The starting design is a nanobody modelled against a putative transcriptional regulator from Frankia, where it sits on a largely helical surface. All structures and binding effects described here are computed, not measured, and may be mistaken.

Target sequence: MSRKNAHHHGEAASESDADSAAGVQRVRERLRAIRQLRGLTQQQVADRCGLTRTAVTDLESGRRRDISLGQALIIASALDVDLGRLLDPEPLDIVLARVQ

Starting nanobody sequence: QVQLQESGGGLVQAGGSLRLSCAASGISISGQAVAWYRQTPGKQRERIAIIITEDIIFYVDSVKGRFTISRDDAKNTMYLQMNSLIPEDTAVYYCNLNYLGPDLSEIFWGRGTQVTVSS

Modelled complex:
Amino acid sequence: MSRKNAHHHGEAASESDADSAAGVQRVRERLRAIRQLRGLTQQQVADRCGLTRTAVTDLESGRRRDISLGQALIIASALDVDLGRLLDPEPLDIVLARVQ
Amino acid sequence: QVQLQESGGGLVQAGGSLRLSCAASGISISGQAVAWYRQTPGKQRERIAIIITEDIIFYVDSVKGRFTISRDDAKNTMYLQMNSLIPEDTAVYYCNLNYLGPDLSEIFWGRGTQVTVSS
Repeated sequence: MSRKNAHHHGEAASESDADSAAGVQRVRERLRAIRQLRGLTQQQVADRCGLTRTAVTDLESGRRRDISLGQALIIASALDVDLGRLLDPEPLDIVLARVQ
Repeated sequence: QVQLQESGGGLVQAGGSLRLSCAASGISISGQAVAWYRQTPGKQRERIAIIITEDIIFYVDSVKGRFTISRDDAKNTMYLQMNSLIPEDTAVYYCNLNYLGPDLSEIFWGRGTQVTVSS
């Protein structure tokens, strides 16, 4: 399946990885944008949720490939935002308007 | 050394206009969230305008339609055009940069510029 069909497209497994990466990147952008909207530094977020500053920095920058559900929940709480806002299918400007 | 320097403040008659500038040195504003705040004595500093990402802009209701935040990344400068000024706009105005780079995450503030609107 992957290499036979993927050879036509070249990359069925890469396509699935790219979709997952795009979704994680969207959540990452929302975390950063909401933090900026709240006027918070990465250290302030880390303090609120008991993570190191480096953990918040790595999550926002994409240094870590995935975001665990537990981390998303903790950071959403630190940003005073519902987890659903991180997953919301709406464009970023609409999401930001709703959480402000 | 990073510096944000506001200019363009001063005394203006009600109904008048001012344009504030904030030049950044030692750091690039490109791709970063930039904002204007203001503060009156005895009150907390209030964010009145912000640009998030390239083009998402929010204003507080009291300035919406009268004030315009903008940026010129080539000049490393952000602006606040203030029209239809009223005495309630009298405050110290501060520019703000929420910087995120590969090795640094930090909020920078300007020193502030006084705007006084007389009736």

Residues are numbered sequentially along each chain, not by an antibody scheme. In CDR2, Ile52 rests on target Ala33, Leu37 and Leu96, Ile56 on target Leu92, Asp93 and Leu96, and Phe58 on target Leu37, Leu96, Ala97 and Gln100. Framework Arg47 hydrogen-bonds to the backbone of target Leu37, and the nanobody's own Ala33, in CDR1, touches target Gln36. In CDR3, Leu100 lies against target Arg32, Ser105 hydrogen-bonds to target Gln42, and Ile107 meets target Thr41. Each variant is built on the running best, initially this design, and edited positions are always the nanobody's.

The first variant has methionine in place of Ile56, which diminishes predicted binding. Isoleucine lies against target Leu92, Asp93 and Leu96, whereas the variant cannot be placed reliably on the target. A flexible, unbranched chain may fit this mostly nonpolar patch less snugly.

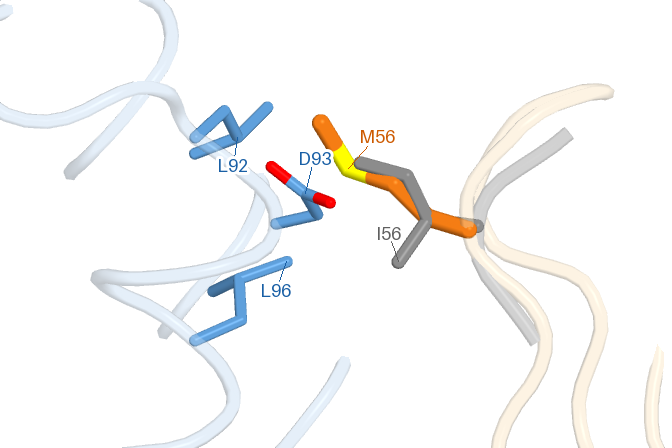
Methionine in place of Ile56, overlaid on the earlier pose near target Leu92, Asp93 and Leu96, with the old side chain gray, the new one orange and target residues blue. Here and below, any dashes link polar atoms that lie close in one sampled model; the text follows the consensus of the predictions, so the two can differ.

With tryptophan in place of Ile52, lysine in place of Ile56 and phenylalanine in place of Leu104, predicted affinity worsens. No dependable pose emerges. Both isoleucines contact target leucines in the running best, while Leu104 has no consistent partner. Bulk or charge in that patch could be responsible, but the edits cannot be separated.

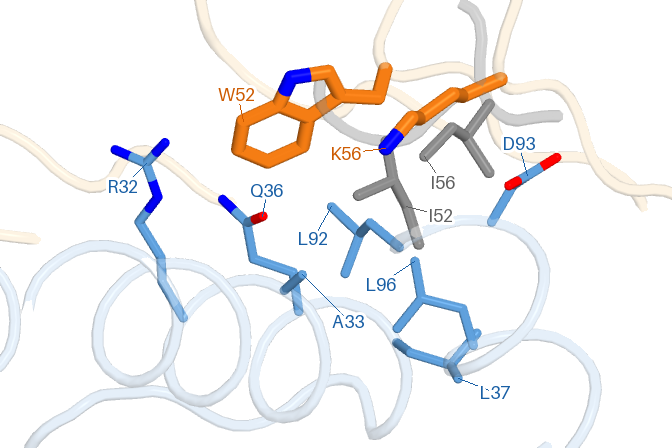
Tryptophan in place of Ile52 and lysine in place of Ile56, overlaid on the earlier pose near target Ala33, Leu37, Leu92 and Leu96.

The nanobody bearing tyrosine in place of Asn98, in CDR3, is expected to stick less well than the running best. Asparagine only grazes target Arg35, Gln36 and Leu40. The variant's placement is uncertain, so crowding by the ring is only a possible cause.

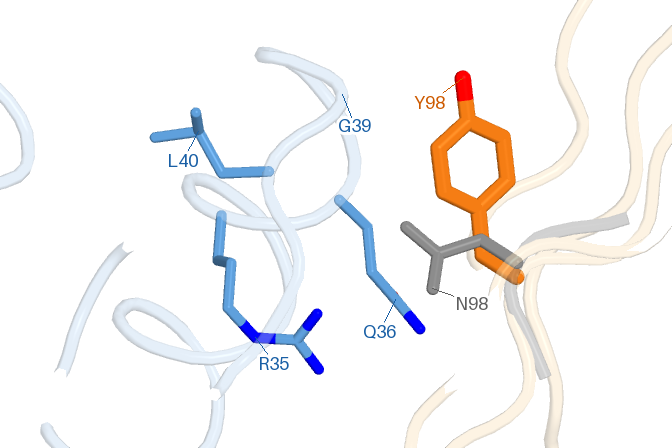
Tyrosine in place of Asn98, with target Arg35, Gln36, Gly39 and Leu40.

For leucine in place of Asn98, computed affinity is lower than that of the running best. Leucine is close to asparagine in size but cannot hydrogen-bond through its side chain. With no trustworthy pose to inspect, the contacts leave the decline unexplained.

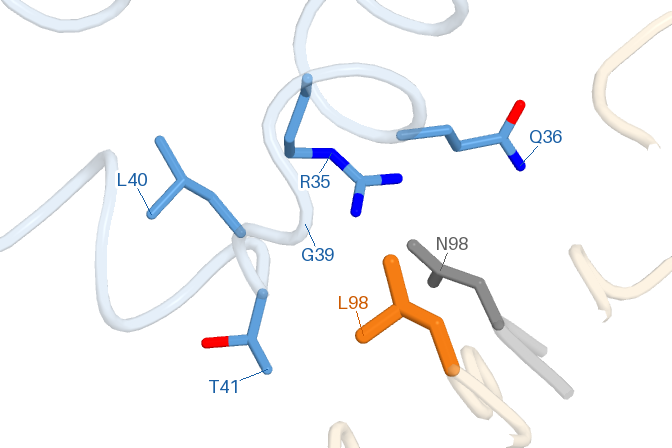
Leucine in place of Asn98, with target Arg35, Gln36, Leu40 and Thr41.

Judged against the running best, valine in place of Ile56 gives a looser modelled hold, again without a settled pose. Valine keeps the branching but is a carbon shorter. Together with the methionine result, this suggests that both reach and shape matter against target Leu92 and Leu96.

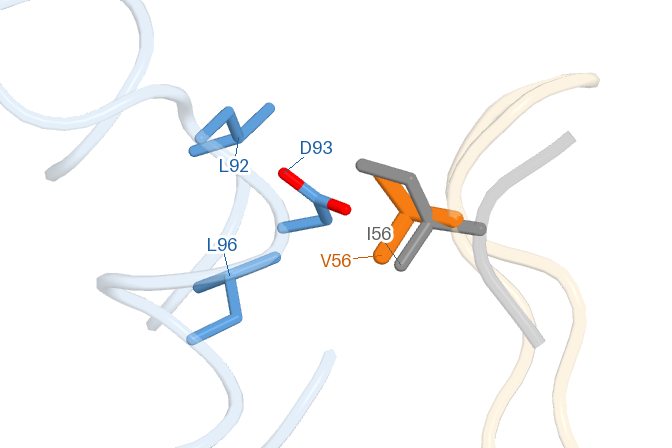
Valine in place of Ile56, with target Leu92, Asp93 and Leu96.

The variant with valine in place of Ala33, leucine in place of Asn98 and aspartate in place of Ser105 is a stronger predicted binder and becomes the running best. Val33 retains the contact with target Gln36, which Leu98 now also packs against. Asp105 forms a salt bridge with target Arg35 and a backbone hydrogen bond with target Gln42. Nearby, Ile50 gains target Leu37, while Ile52 leaves target Ala33 and Leu96. The new charge pair is a plausible contributor, but no edit can be credited individually. Leu98, unfavorable alone, evidently depends on its context.

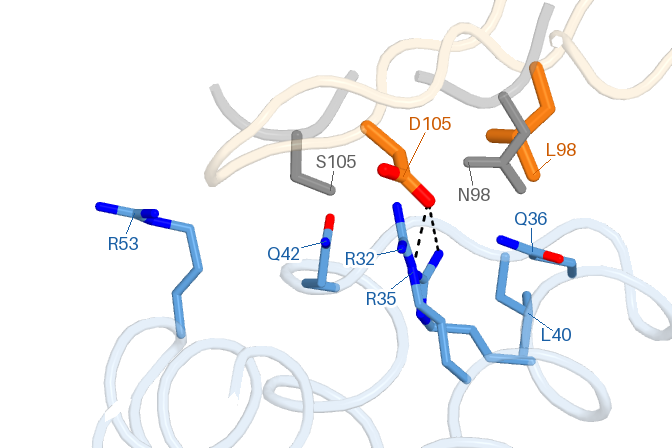
Aspartate in place of Ser105 and leucine in place of Asn98, with target Arg35, Gln36, Leu40 and Gln42.

Aspartate in place of Pro102, in CDR3, enhances predicted binding, and the edit is carried forward. Neither residue contacts the target consistently. Elsewhere, Thr53 gains hydrogen bonding to target Gln36, Ile52 shifts from target Leu37 to Gln36, and Asp105 loses its backbone bond to target Gln42. The benefit may be indirect, through a freer loop or added negative charge facing an arginine-rich surface.

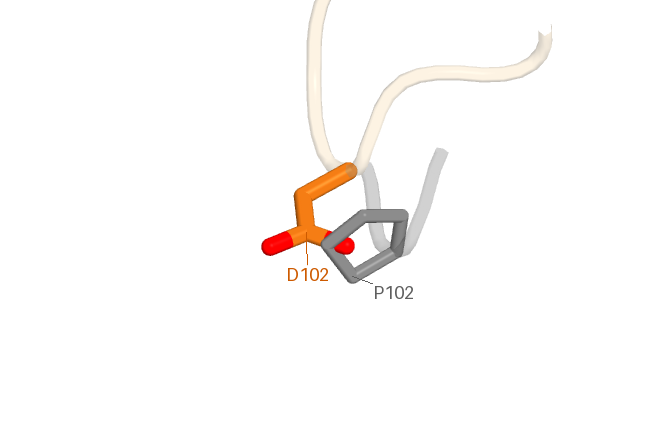
Aspartate in place of Pro102, with no target residue near enough to be drawn.

With valine in place of Ile107, predicted affinity declines. Both side chains touch target Thr41, so the contacts offer no clear explanation, although the smaller valine may cover it less fully.

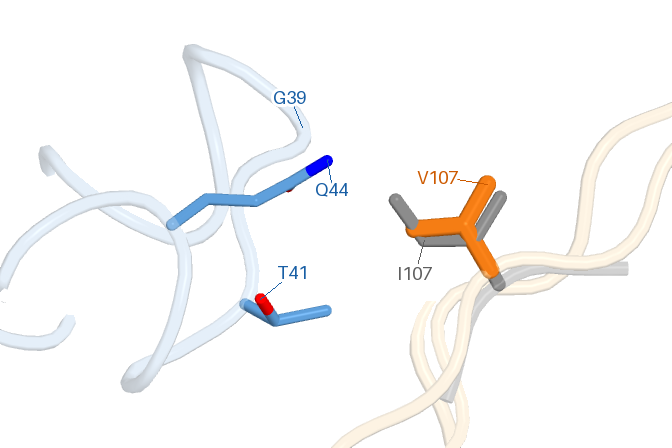
Valine in place of Ile107, with target Gly39, Thr41 and Gln44.

The nanobody bearing leucine in place of Asp105 is expected to stick far less well than the running best. Aspartate pairs with target Arg35 and rests against target Thr41 and Gln42, whereas the variant has no reliable pose. Leucine offers similar size without charge, which suggests that the carboxylate matters in this polar setting.

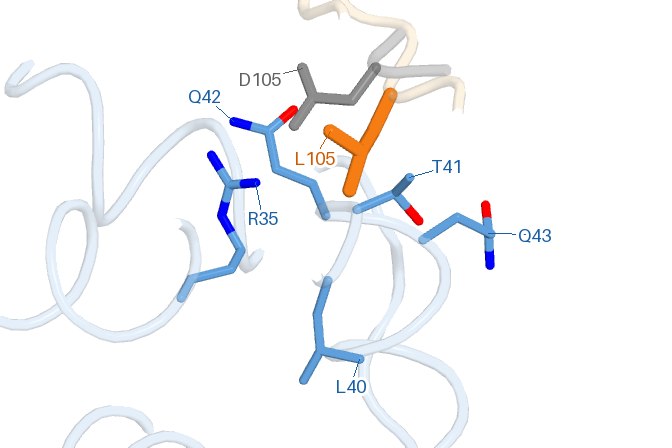
Leucine in place of Asp105, overlaid on the earlier pose near target Arg35, Thr41 and Gln42.

For tryptophan in place of Leu104, computed affinity is similar, and the running best is unchanged. Either side chain merely brushes target Arg53, so the larger ring seems to find little additional surface.

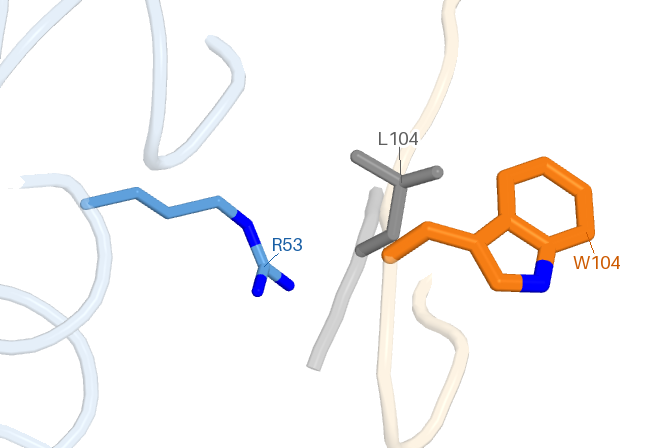
Tryptophan in place of Leu104, with target Arg53.

Histidine in place of Ile107 loosens the modelled hold. It exchanges packing on target Thr41 for a hydrogen bond to the backbone of target Gly39. Leu98 also loses target Thr41, while Ile56 gains target Asp93. The polar contact apparently does not compensate for uncovering the threonine.

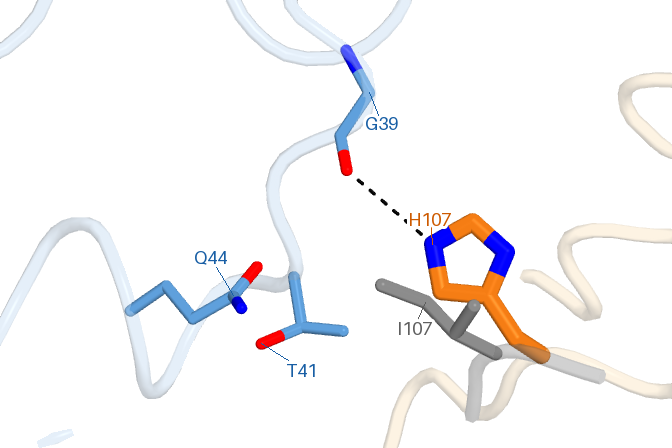
Histidine in place of Ile107, with target Gly39, Thr41 and Gln44.

The variant with tyrosine in place of Ile52, tryptophan in place of Asp103 and leucine in place of Asp105 is a much weaker predicted binder, with no dependable pose. In the running best, Ile52 touches target Gln36, Asp103 makes a backbone hydrogen bond with target Arg53, and Asp105 pairs with target Arg35. Leu105 alone is already very unfavorable, so the effects of the aromatic edits remain unknown.

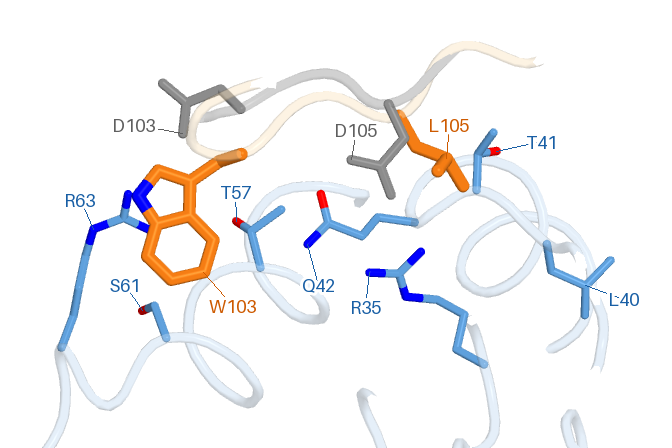
Leucine in place of Asp105 and tryptophan in place of Asp103, overlaid on the earlier pose near target Arg35, Gln42, Thr57 and Arg63.

Tyrosine in place of Leu98 sharply diminishes predicted binding. Leucine packs against target Gln36, Leu40 and Thr41. Tyrosine keeps the first two and adds hydrogen bonds to target Arg35 and the Leu40 backbone, but loses Thr41. Ile50 leaves target Leu37, and Ile52 and Thr53 lose contacts with target Gln36, although others form with target Arg32, Asp93 and Leu96. The ring may be forcing the interface into a poorer arrangement, consistent with the earlier tyrosine result.

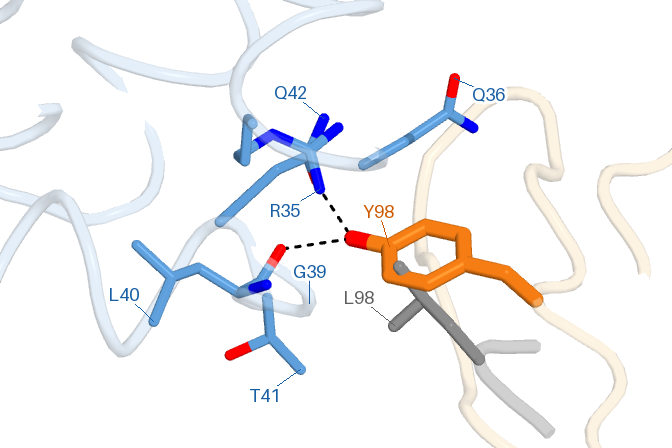
Tyrosine in place of Leu98, with target Arg35, Gln36, Leu40 and Thr41.

With glutamate in place of Tyr59, in CDR2, predicted affinity is maintained, and the edit is not retained. Both residues scarcely reach target Gln100. Negative charge at this edge of the interface appears to bring no benefit.

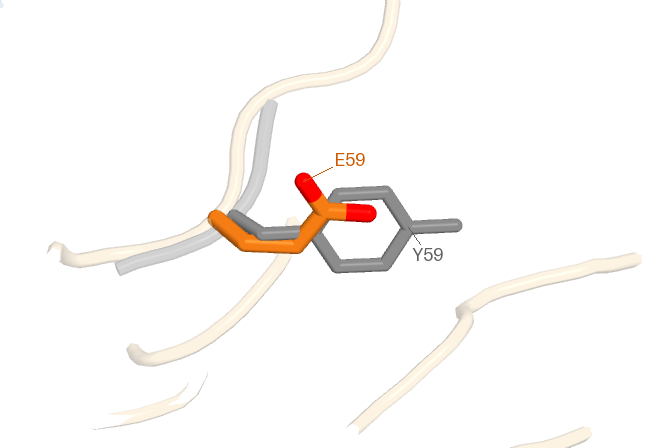
Glutamate in place of Tyr59, with no target residue near enough to be drawn.

The nanobody bearing valine in place of Ile50, valine in place of Phe58 and tyrosine in place of Asp103 is expected to stick about as well as the running best, which stands. Val50 nearly loses target Leu37, Val58 keeps target Leu37 and Gln100 but not Leu96 or Ala97, and Tyr103 preserves the backbone bond to target Arg53. Arg47 and Ile52 gain packing on target Leu37, though Arg47 nears the like-charged target Arg38 and Thr53 leaves target Gln36. Gains and losses may cancel.

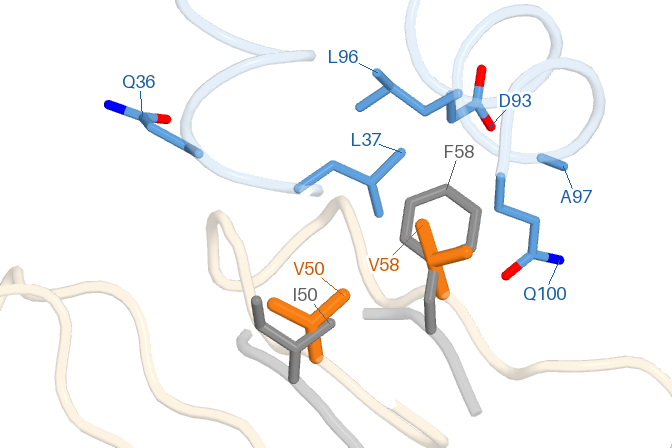
Valine in place of both Phe58 and Ile50, with target Leu37, Leu96, Ala97 and Gln100.

For aspartate in place of Leu100, computed affinity is far higher, and this variant becomes the running best. Leucine only packs against target Gln36, whereas aspartate hydrogen-bonds to it and forms salt bridges with target Arg32 and Arg35. Ile52 regains target Leu37 and Leu96, and Ile56 gains target Asp93, while Ile50 loses target Leu37 and Thr53 its bonding to target Gln36. Pairing with the arginines probably outweighs these losses and the repulsion from nearby target Glu60.

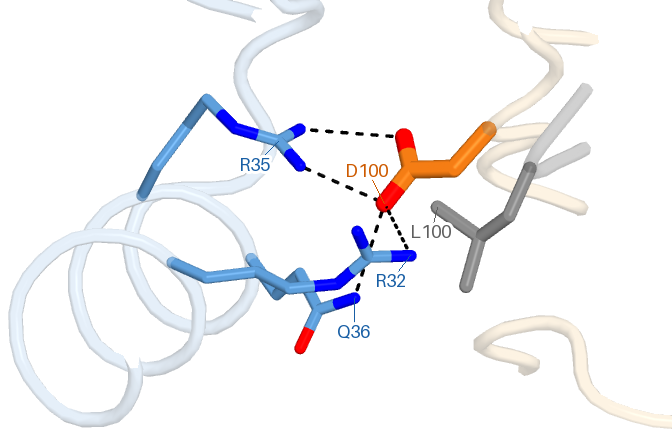
Aspartate in place of Leu100, with target Arg32, Arg35 and Gln36.

Judged against the running best, tyrosine in place of Asp100 gives a much looser modelled hold. The salt bridges and the hydrogen bond to target Gln36 disappear, and the ring settles on target Gln42 and Thr57. Thr53 recovers a backbone bond to target Gln36, but Leu98 loses that residue and Ile52 loses target Leu37. With leucine and tyrosine both inferior, this site appears to favor a compact acid.

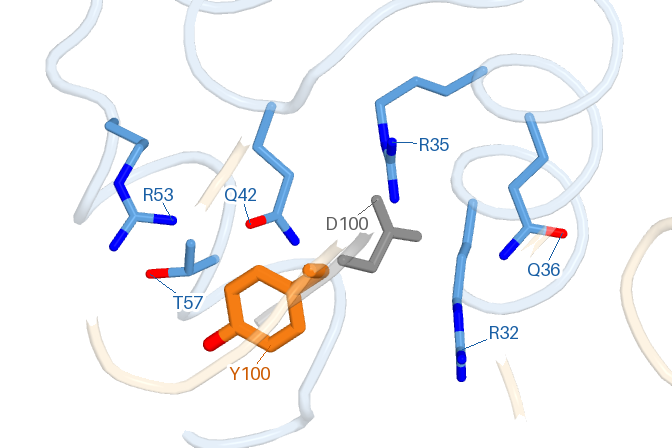
Tyrosine in place of Asp100, with target Arg32, Arg35, Gln36, Gln42 and Thr57.

The best design overall carries Val33, Leu98, Asp100, Asp102 and Asp105. It is predicted to bind far better than the starting design, with a confidently modelled interface.

Final nanobody sequence: QVQLQESGGGLVQAGGSLRLSCAASGISISGQVVAWYRQTPGKQRERIAIIITEDIIFYVDSVKGRFTISRDDAKNTMYLQMNSLIPEDTAVYYCNLLYDGDDLDEIFWGRGTQVTVSS

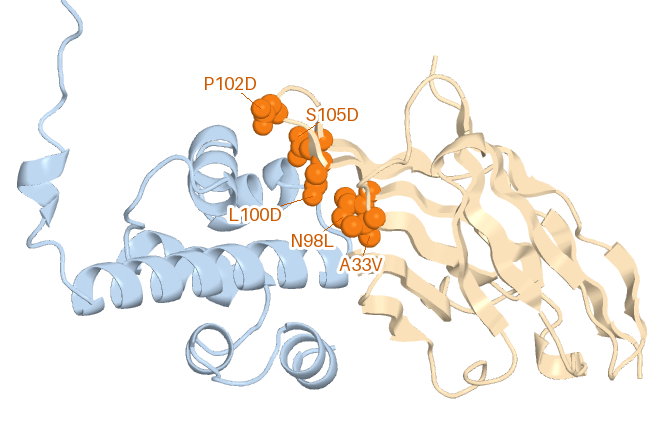
The final complex, with the target pale blue, the nanobody pale orange and side chains that differ from the start as orange spheres.

The predictions favor an acidic CDR3 facing the target's arginines. Asp100 gives the largest isolated gain, engaging target Arg32, Arg35 and Gln36. In the final model, Asp105 pairs with target Arg53 instead of Arg35 and hydrogen-bonds to the backbone of target Gln42 and Gln43, while Gly101 and Asp102 make backbone hydrogen bonds with target Arg53.

Around these charges, the predictions favor branched aliphatic side chains: Ile56 against target Leu92 and Leu96, Ile107 against target Thr41, and, alongside Val33 and Asp105, Leu98 against target Gln36 and the Gly39 to Thr41 loop. Ile52 and Phe58 cover target Leu37 and Leu96, though neither is tested alone. Positions 59 and 104 tolerate the edits tried. The changes to avoid, on these predictions, are tyrosine at 98, replacing the acid at 100 or 105 with a hydrophobic residue, and trading the isoleucines at 56 and 107 for shorter, more flexible or more polar side chains.